Minibinder design against a Hyphomicrobiales nitrate reductase

The target was a nitrate reductase from Hyphomicrobiales, possibly a single domain of the full protein.

Target sequence: MSNTFVNPLSRGTPGVVNKARAIKQWAREQLALPDWAVVSVNELACHLPGCPPKETVVLVMRDGATMQVSIHKAMQQVTEDDIADAFASMRGRENGS

The site lay mainly on the target's strands, which carried V38, N42, L44, V57, L59, M61 and T66. Loops contributed W36, D63 and G64, and a helix supplied the positively charged K24 and R28. The binder was a 63-residue helical protein that met this surface with its second and third helices.

Starting design: SEEELLDALMALTDRPGFTPADFERVVDEWWDRYASRMSPREQRNFLAGAQSAFERWERRRAQ

A model of the two together, with the target as the first chain:
């Protein structure tokens, strides 16, 4: 596997279709989500002048709790650390952690 | 239009047998299919509307 000296999912290199799944998995792990929780990963592309750069919005919807985090990066640039940081900040605000 | 999509999503959540996995699949598929045709405002409205639809659906399921 000469072109895969990194594994398919660990560094976000496999291509467009797998990045959204990787981000969902990172969110599920960070929040210990059950399999039935809803996680949506959505890239907002802005074509208008003066708009912020691309933004990746992660929605987590579960019984009794709905969370939204924004990462000001294109989806392909989002890292596992970005996800961990976003939800750690959100949990601190929500729970006083 | 994002309004038509949100109306359809709410109608789906009213159907018996609709699951959270179905909700996630529909949101993902519709975003993948339609988001590039939406303005940034419409995109944010769709996401906010999906969140509201889930919360409304959750309340009904929890009772």
């Amino acid at each position: 596997m000469s072109n895969t000296f990194v594994n398919p999912l660990s560094r976000g290199t496999p291509g467009v279709v797998n990045k959204a799944r990787a981000i969902k998995q990172w969110a599920r792990e960070q929040l210990a989500l059950p399999d039935w929780a809803v996680v949506s990963v959505n890239e907002l592309a802005c074509h208008l002048p003066g708009c912020p750069p691309k933004e990746t919005v992660v929605l987590v919807m579960r019984d009794g709790a709905t969370m939204q985090v924004s990462i000001h990066k294109a989806m392909q640039q989002v890292t596992e650390d970005d996800i961990a940081d976003a939800f750690a900040s959100m949990r601190g605000r929500e729970n006083g952690s | 239009s994002e309004e038509e999509l949100l109306d359809a999503l709410m109608a789906l959540t009213d159907r018996p047998g609709f699951t959270p996995a179905d909700f996630e699949r529909v949101v993902d598929e519709w975003w993948d299919r339609y988001a590039s045709r939406m303005s940034p405002r419409e995109q944010r409205n769709f996401l906010a509307g999906a969140q509201s639809a889930f919360e409304r659906w959750e309340r009904r399921r929890a009772q």

All structures and effects on binding described here were computed, and none was measured. Each step was made on the current lead and compared with it. Below, residues belong to the binder unless marked as the target's.

Step 1. F54->R + E55->K changed neighbors in helix 3. F54 had rested against target V38, M61 and R62, while E55 had packed against and hydrogen-bonded to target T66. The pair was predicted to destabilize the complex severely. No reliable binding arrangement emerged. Putting a charge where a ring had covered nonpolar side chains, close to target R62, was a plausible cause, though the replacements were not separated.

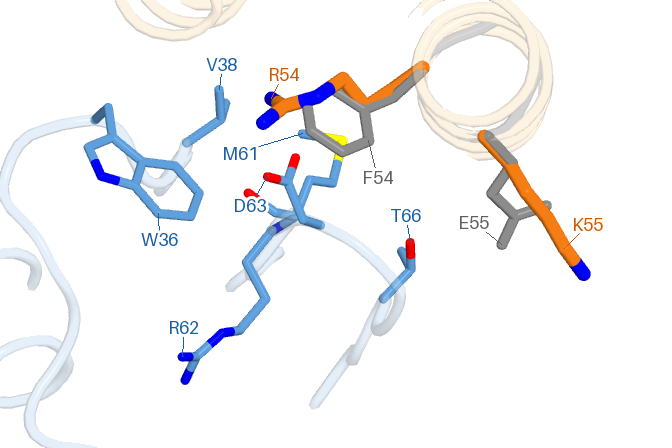
F54->R + E55->K overlaid on the earlier pose near target V38, M61, R62 and T66, with old side chains in gray, new ones in orange and target residues in blue. In every panel, a dashed line is a polar contact in that particular model; only those that persist from model to model count as bonds in the text.

Step 2. F23->M + P40->L involved both binding helices. F23 in helix 2 had contacted target V38 and M61, and P40 in helix 3 had only grazed target A45. The pair was predicted to be tolerated, and the lead stayed unchanged. M23 kept only target V38, while L40 reached target L44, A45, C46 and P52. Hydrogen bonds also appeared from D28 to target S40 and from Q43 to the backbone of target A45. The extra contacts brought no net gain.

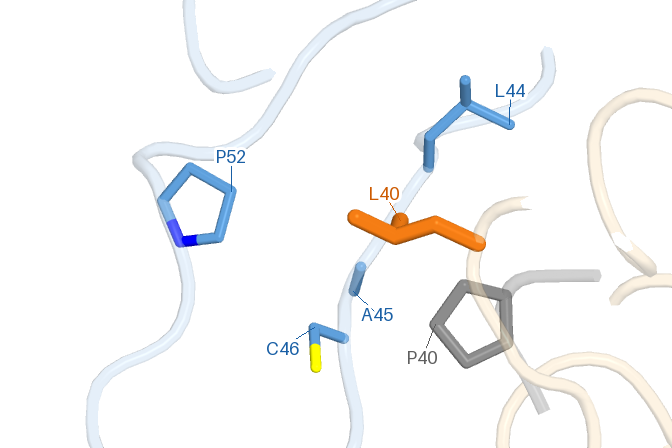
P40->L beside target L44, A45, C46 and P52.

Step 3. D28->L + L47->I + F54->Q altered a salt bridge from D28 to target K24, the seat of L47 among target N42, L44, V57 and L59, and the F54 ring contact. The variant was predicted to bind far worse. It had no dependable pose. Loss of the charge pair, branching nearer the backbone at 47 and a polar amide at 54 could each have contributed.

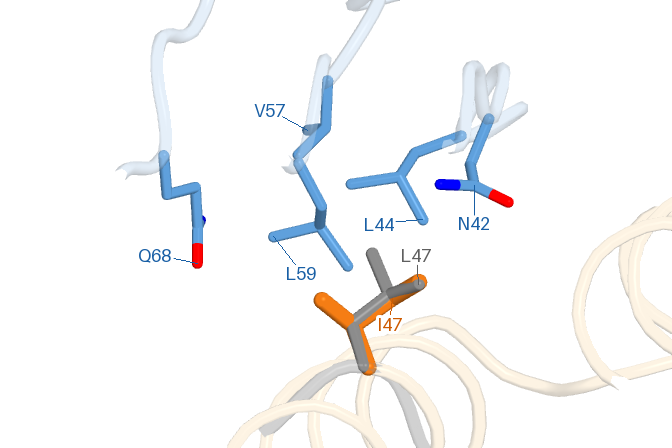
L47->I overlaid on the earlier pose among target N42, L44, V57 and L59.

Step 4. P20->M + E24->M + D28->H all fell in helix 2. P20 had leaned on target W36, and D28 had paired with target K24. E24 had formed salt bridges with target K24 and R28, packed against target V38 and V39, and hydrogen-bonded to the latter's backbone. The combination was predicted to be highly damaging. The binder could not be placed with confidence, perhaps because both acids facing the target's basic helix were gone.

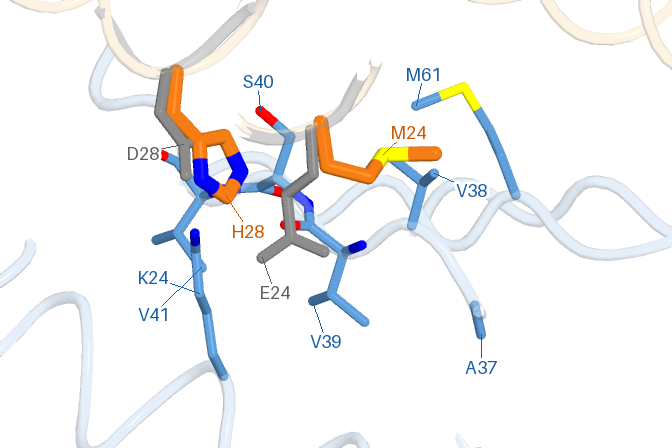
E24->M + D28->H overlaid on the earlier pose near target K24, V38, V39 and S40.

Step 5. V27->M + L47->W + R61->F put larger or more hydrophobic groups on helices 2 and 3. V27 and R61 had only brushed target S40 and D63, respectively, whereas L47 had sat against the target's strands. This variant underperformed by a wide margin in silico. Its placement was uncertain. Tryptophan may have been too bulky for the space around target V57 and L59, but the other replacements could also have been responsible.

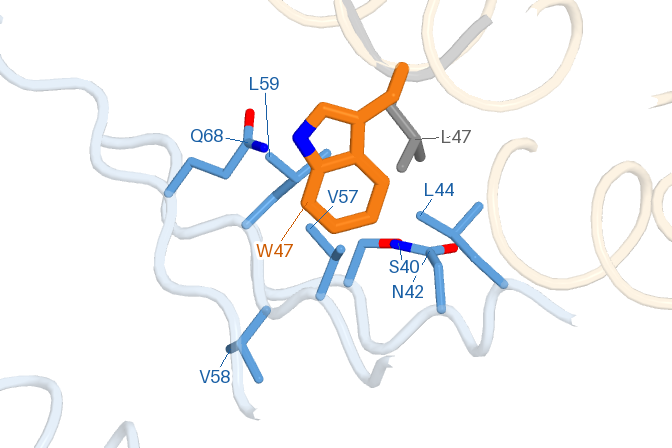
L47->W overlaid on the earlier pose near target N42, L44, V57 and L59.

Step 6. E2->P + E55->L replaced a helix 1 residue with no lasting target contact and the glutamate that had bonded to target T66. The pair was predicted to stabilize the complex and became the current lead. L55 lay against target G64, A65 and T66, and Q51 gained packing on target L59 and a hydrogen bond to target Q68. P2 made no steady contact. Leucine covering these small residues was the likelier source of the gain, although it was not tested alone.

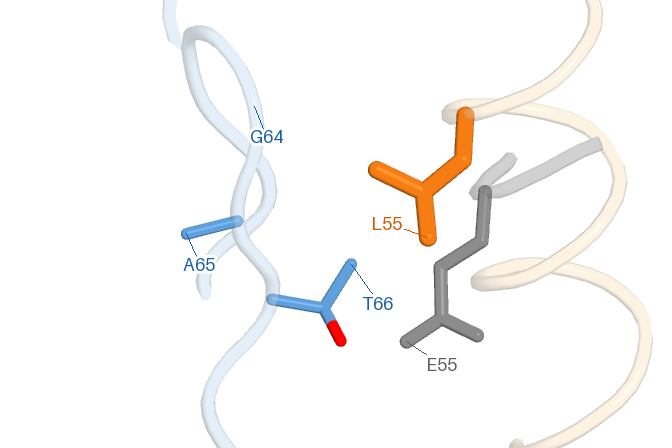
E55->L beside target G64, A65 and T66.

Step 7. E24->V + Q51->T shortened two polar side chains. E24 had engaged target K24, R28, V38 and V39. Q51, in helix 3, had packed against target L59, M61 and T66 and hydrogen-bonded to target T66 and Q68. Together they were predicted to destabilize the complex greatly. No trustworthy pose remained. Valine could not form salt bridges, threonine probably lacked glutamine's reach, and both are generally less comfortable in helices.

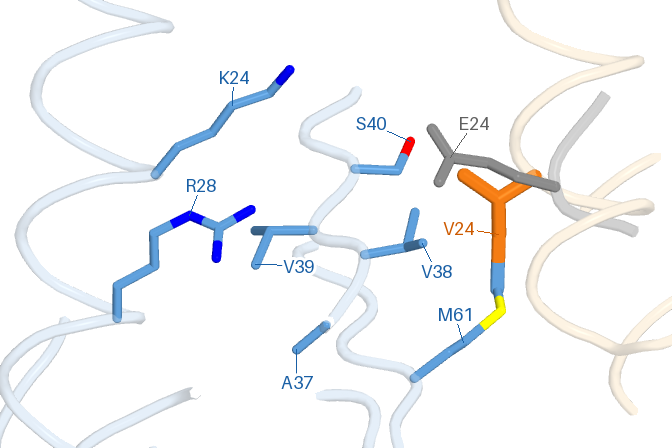
E24->V near target K24, R28, V38 and V39.

Step 8. F23->L exchanged the ring that had contacted target V38 and M61 for an aliphatic group. Predicted binding was about the same, so the lead was retained. L23 kept target M61 but lost target V38. Together with step 2, this suggested that a fairly large hydrophobic residue was sufficient here.

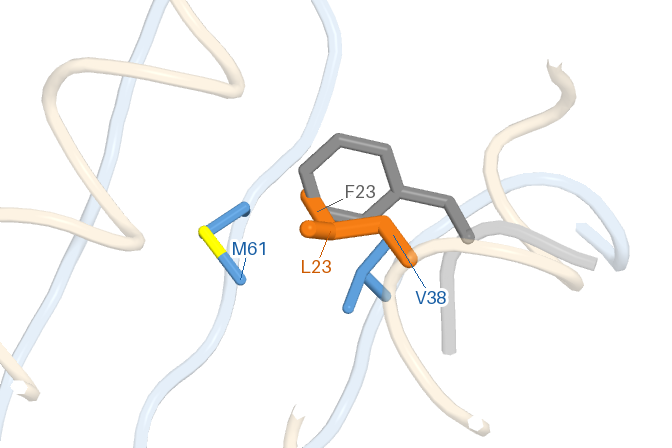
F23->L beside target V38 and M61.

Step 9. F54->Q, this time alone, replaced the ring lying on target V38, M61 and R62. It was predicted to be severely damaging. The binder no longer had a well-defined position. A flexible amide probably could not cover the valine and methionine as a flat ring did, and this replacement might have been enough to account for step 3.

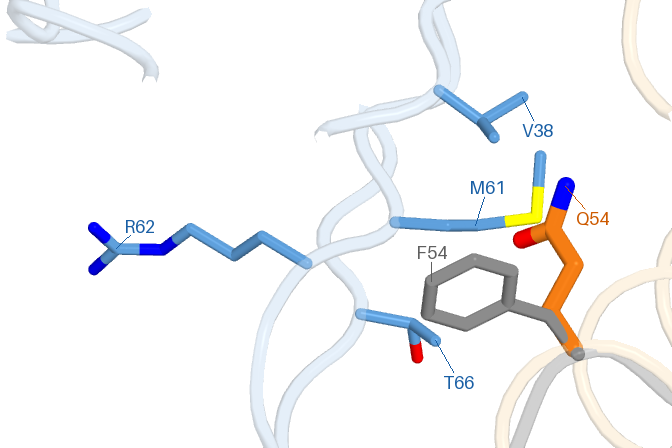
F54->Q overlaid on the earlier pose near target V38, M61 and R62.

Step 10. F54->Y added a hydroxyl to the same ring on target V38, M61 and R62. The variant outperformed the current lead in silico and took its place. Y54 preserved the packing and added hydrogen bonds to the backbone of target R62 and D63. The ring apparently kept the nonpolar surface covered while its hydroxyl found partners at the start of the adjoining loop.

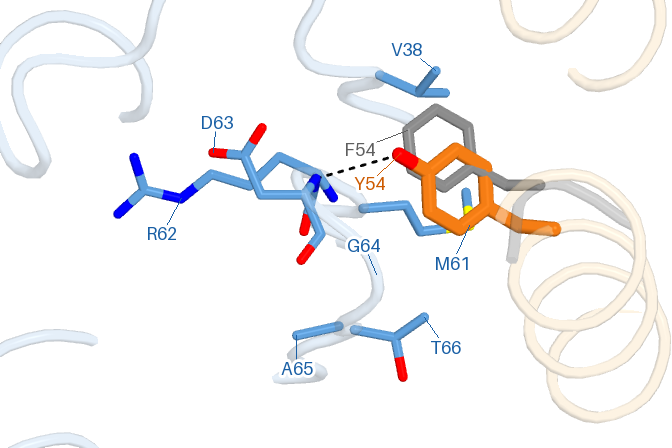
F54->Y among target V38, M61, R62 and D63.

Step 11. Y54->V + L55->Y moved the aromatic side chain one position along helix 3. Y54 had packed and hydrogen-bonded around target V38, M61, R62 and D63, and L55 had covered target G64, A65 and T66. The variant was predicted to bind much worse. The pose shifted, with V54 touching only target V38 and M61, Y55 touching only target G64, and F23 losing target M61. A ring at 55 seemed unable to substitute for one at 54.

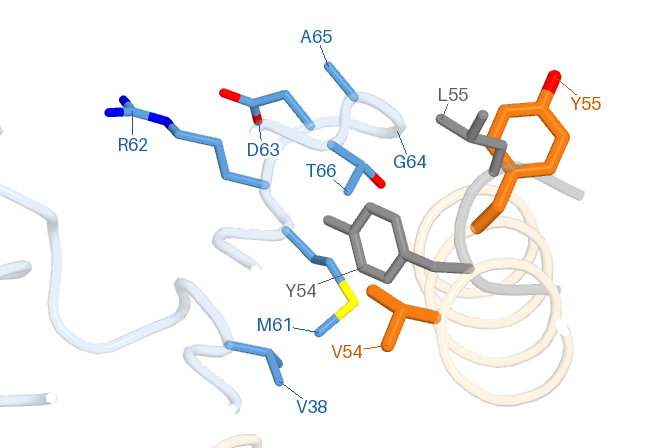
Y54->V + L55->Y near target V38, M61 and the stretch from R62 to T66.

Step 12. E24->K + P40->L reversed the charge that had paired with target K24 and R28 and replaced a proline then resting on target C46. The pair was predicted to destabilize the complex strongly. No credible docking was obtained. Since L40 had been tolerated in step 2, on an earlier lead, repulsion between the new lysine and the target's basic residues was the more likely cause.

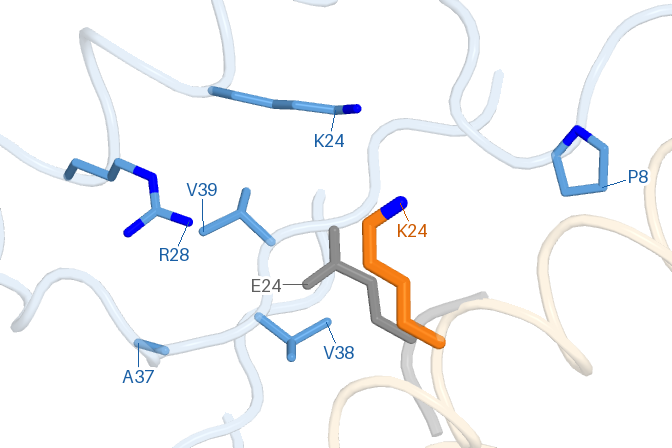
E24->K near target K24, R28, V38 and V39.

Step 13. S36->D + L55->F changed a helix 2 serine that had just skimmed target H47 and the leucine on target G64, A65 and T66. The result underperformed heavily in silico. Neither new residue held a steady target contact, and R44 lost its packing on target L44. As in step 11, a ring at 55 appeared to fit this surface poorly, though the added charge at 36 could not be excluded as a cause.

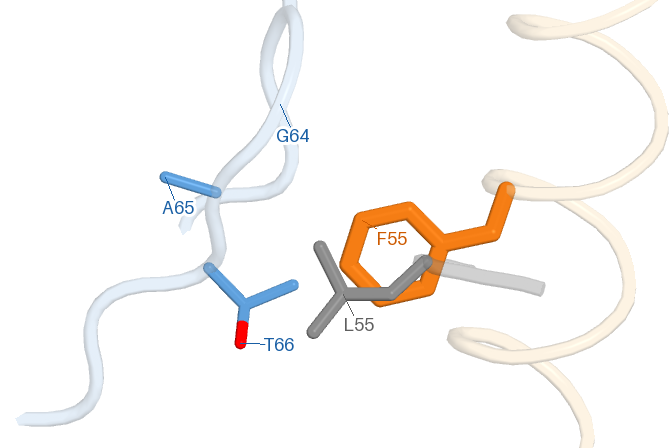
L55->F near target G64, A65 and T66.

Step 14. E3->R + W30->F + A50->V combined two positions without lasting target contact, in helices 1 and 2, with a helix 3 alanine that had scarcely reached target M61. The set was predicted to be advantageous and became the current lead. V50 packed against target M61 and L47 regained target L44, while R3 and F30 made no steady contact. Some contacts disappeared, including the hydrogen bond from D28 to target S40. Valine may have filled a small gap, but no variant isolated its effect.

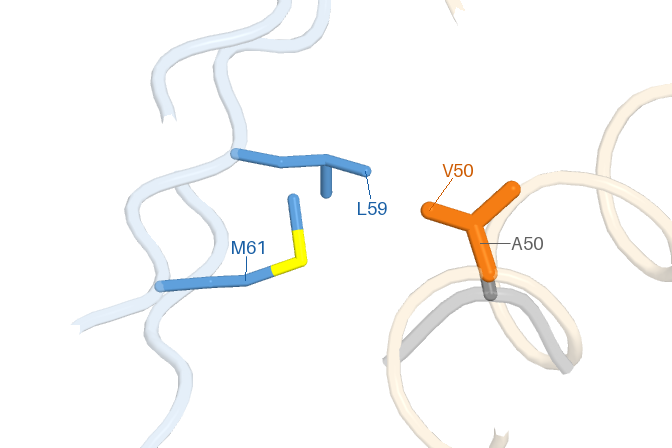
A50->V beside target L59 and M61.

Step 15. D7->R reversed a charge in helix 1, at a position with no persistent target contact. It was predicted to be tolerated without a gain and was not carried forward. R7 also stayed clear of the target, which probably explained the neutral result.

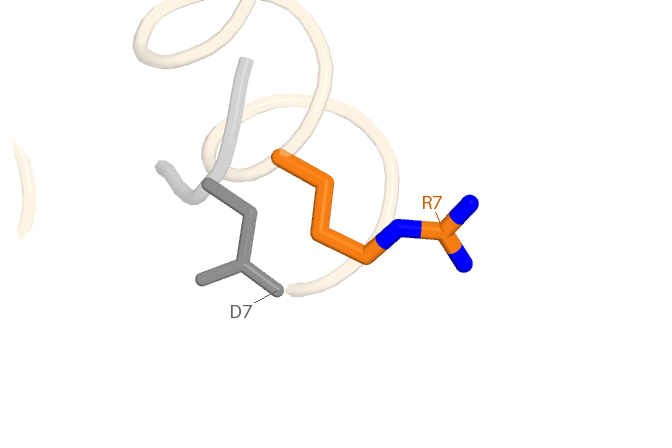
D7->R, with no target residue close enough to be drawn.

Step 16. F23->V + V50->Y + E58->Q altered two contacts with target M61, of which F23 had also touched target V38. E58, in helix 3, had hydrogen-bonded to the backbone of target G64 while sitting near the like-charged target D63. The variant was predicted to bind worse and was dropped. V23 lost steady contact, Y50 still met target M61, and Q58 kept the hydrogen bond and packed against target D63. Any relief of repulsion may have been outweighed by too small a residue at 23 or too large a one at 50.

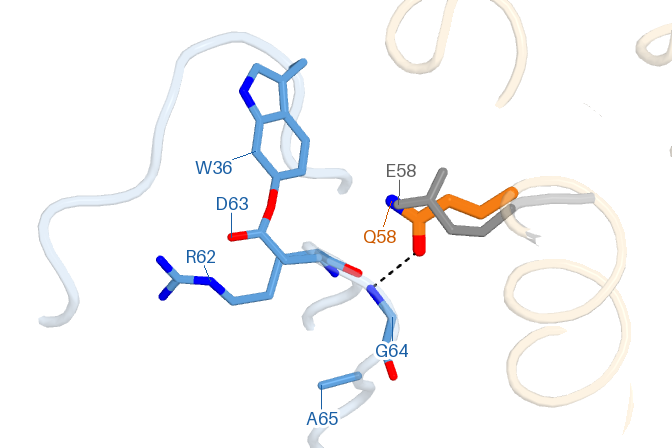
E58->Q near target R62, D63 and G64.

The best design overall came from step 14 and carried E2->P + E3->R + W30->F + A50->V + F54->Y + E55->L. It was predicted to bind far better than the starting design, with a confidently modelled interface.

Final design: SPRELLDALMALTDRPGFTPADFERVVDEFWDRYASRMSPREQRNFLAGVQSAYLRWERRRAQ

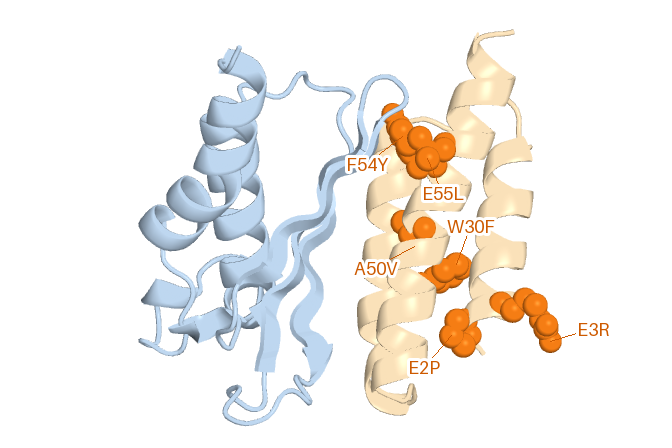
The whole final complex, with the target in pale blue, the binder in pale orange and side chains that differ from the start as orange spheres.

The predictions favored hydrophobic cover over the target's strands, with polar contacts at the edges. The clearest evidence concerned binder position 54, which called for an aromatic ring on target V38 and M61, preferably tyrosine, whose hydroxyl reached the backbone of target D63 in the final design. Position 23 accepted phenylalanine or leucine, and methionine in a paired replacement. The favored designs also had leucine at 47 against target L44, V57 and L59, valine at 50 against target M61, and leucine at 55 along target G64 to T66. Acids at 24 and 28 faced the target's basic helix, and glutamine at 51 bonded to target T66 and Q68.

The predictions argued against losing the ring at 54. With less certainty, because these replacements came only in combinations, they also disfavored removing or reversing the acids, reshaping L47, shortening Q51, shrinking 23 to valine and placing a ring at 55.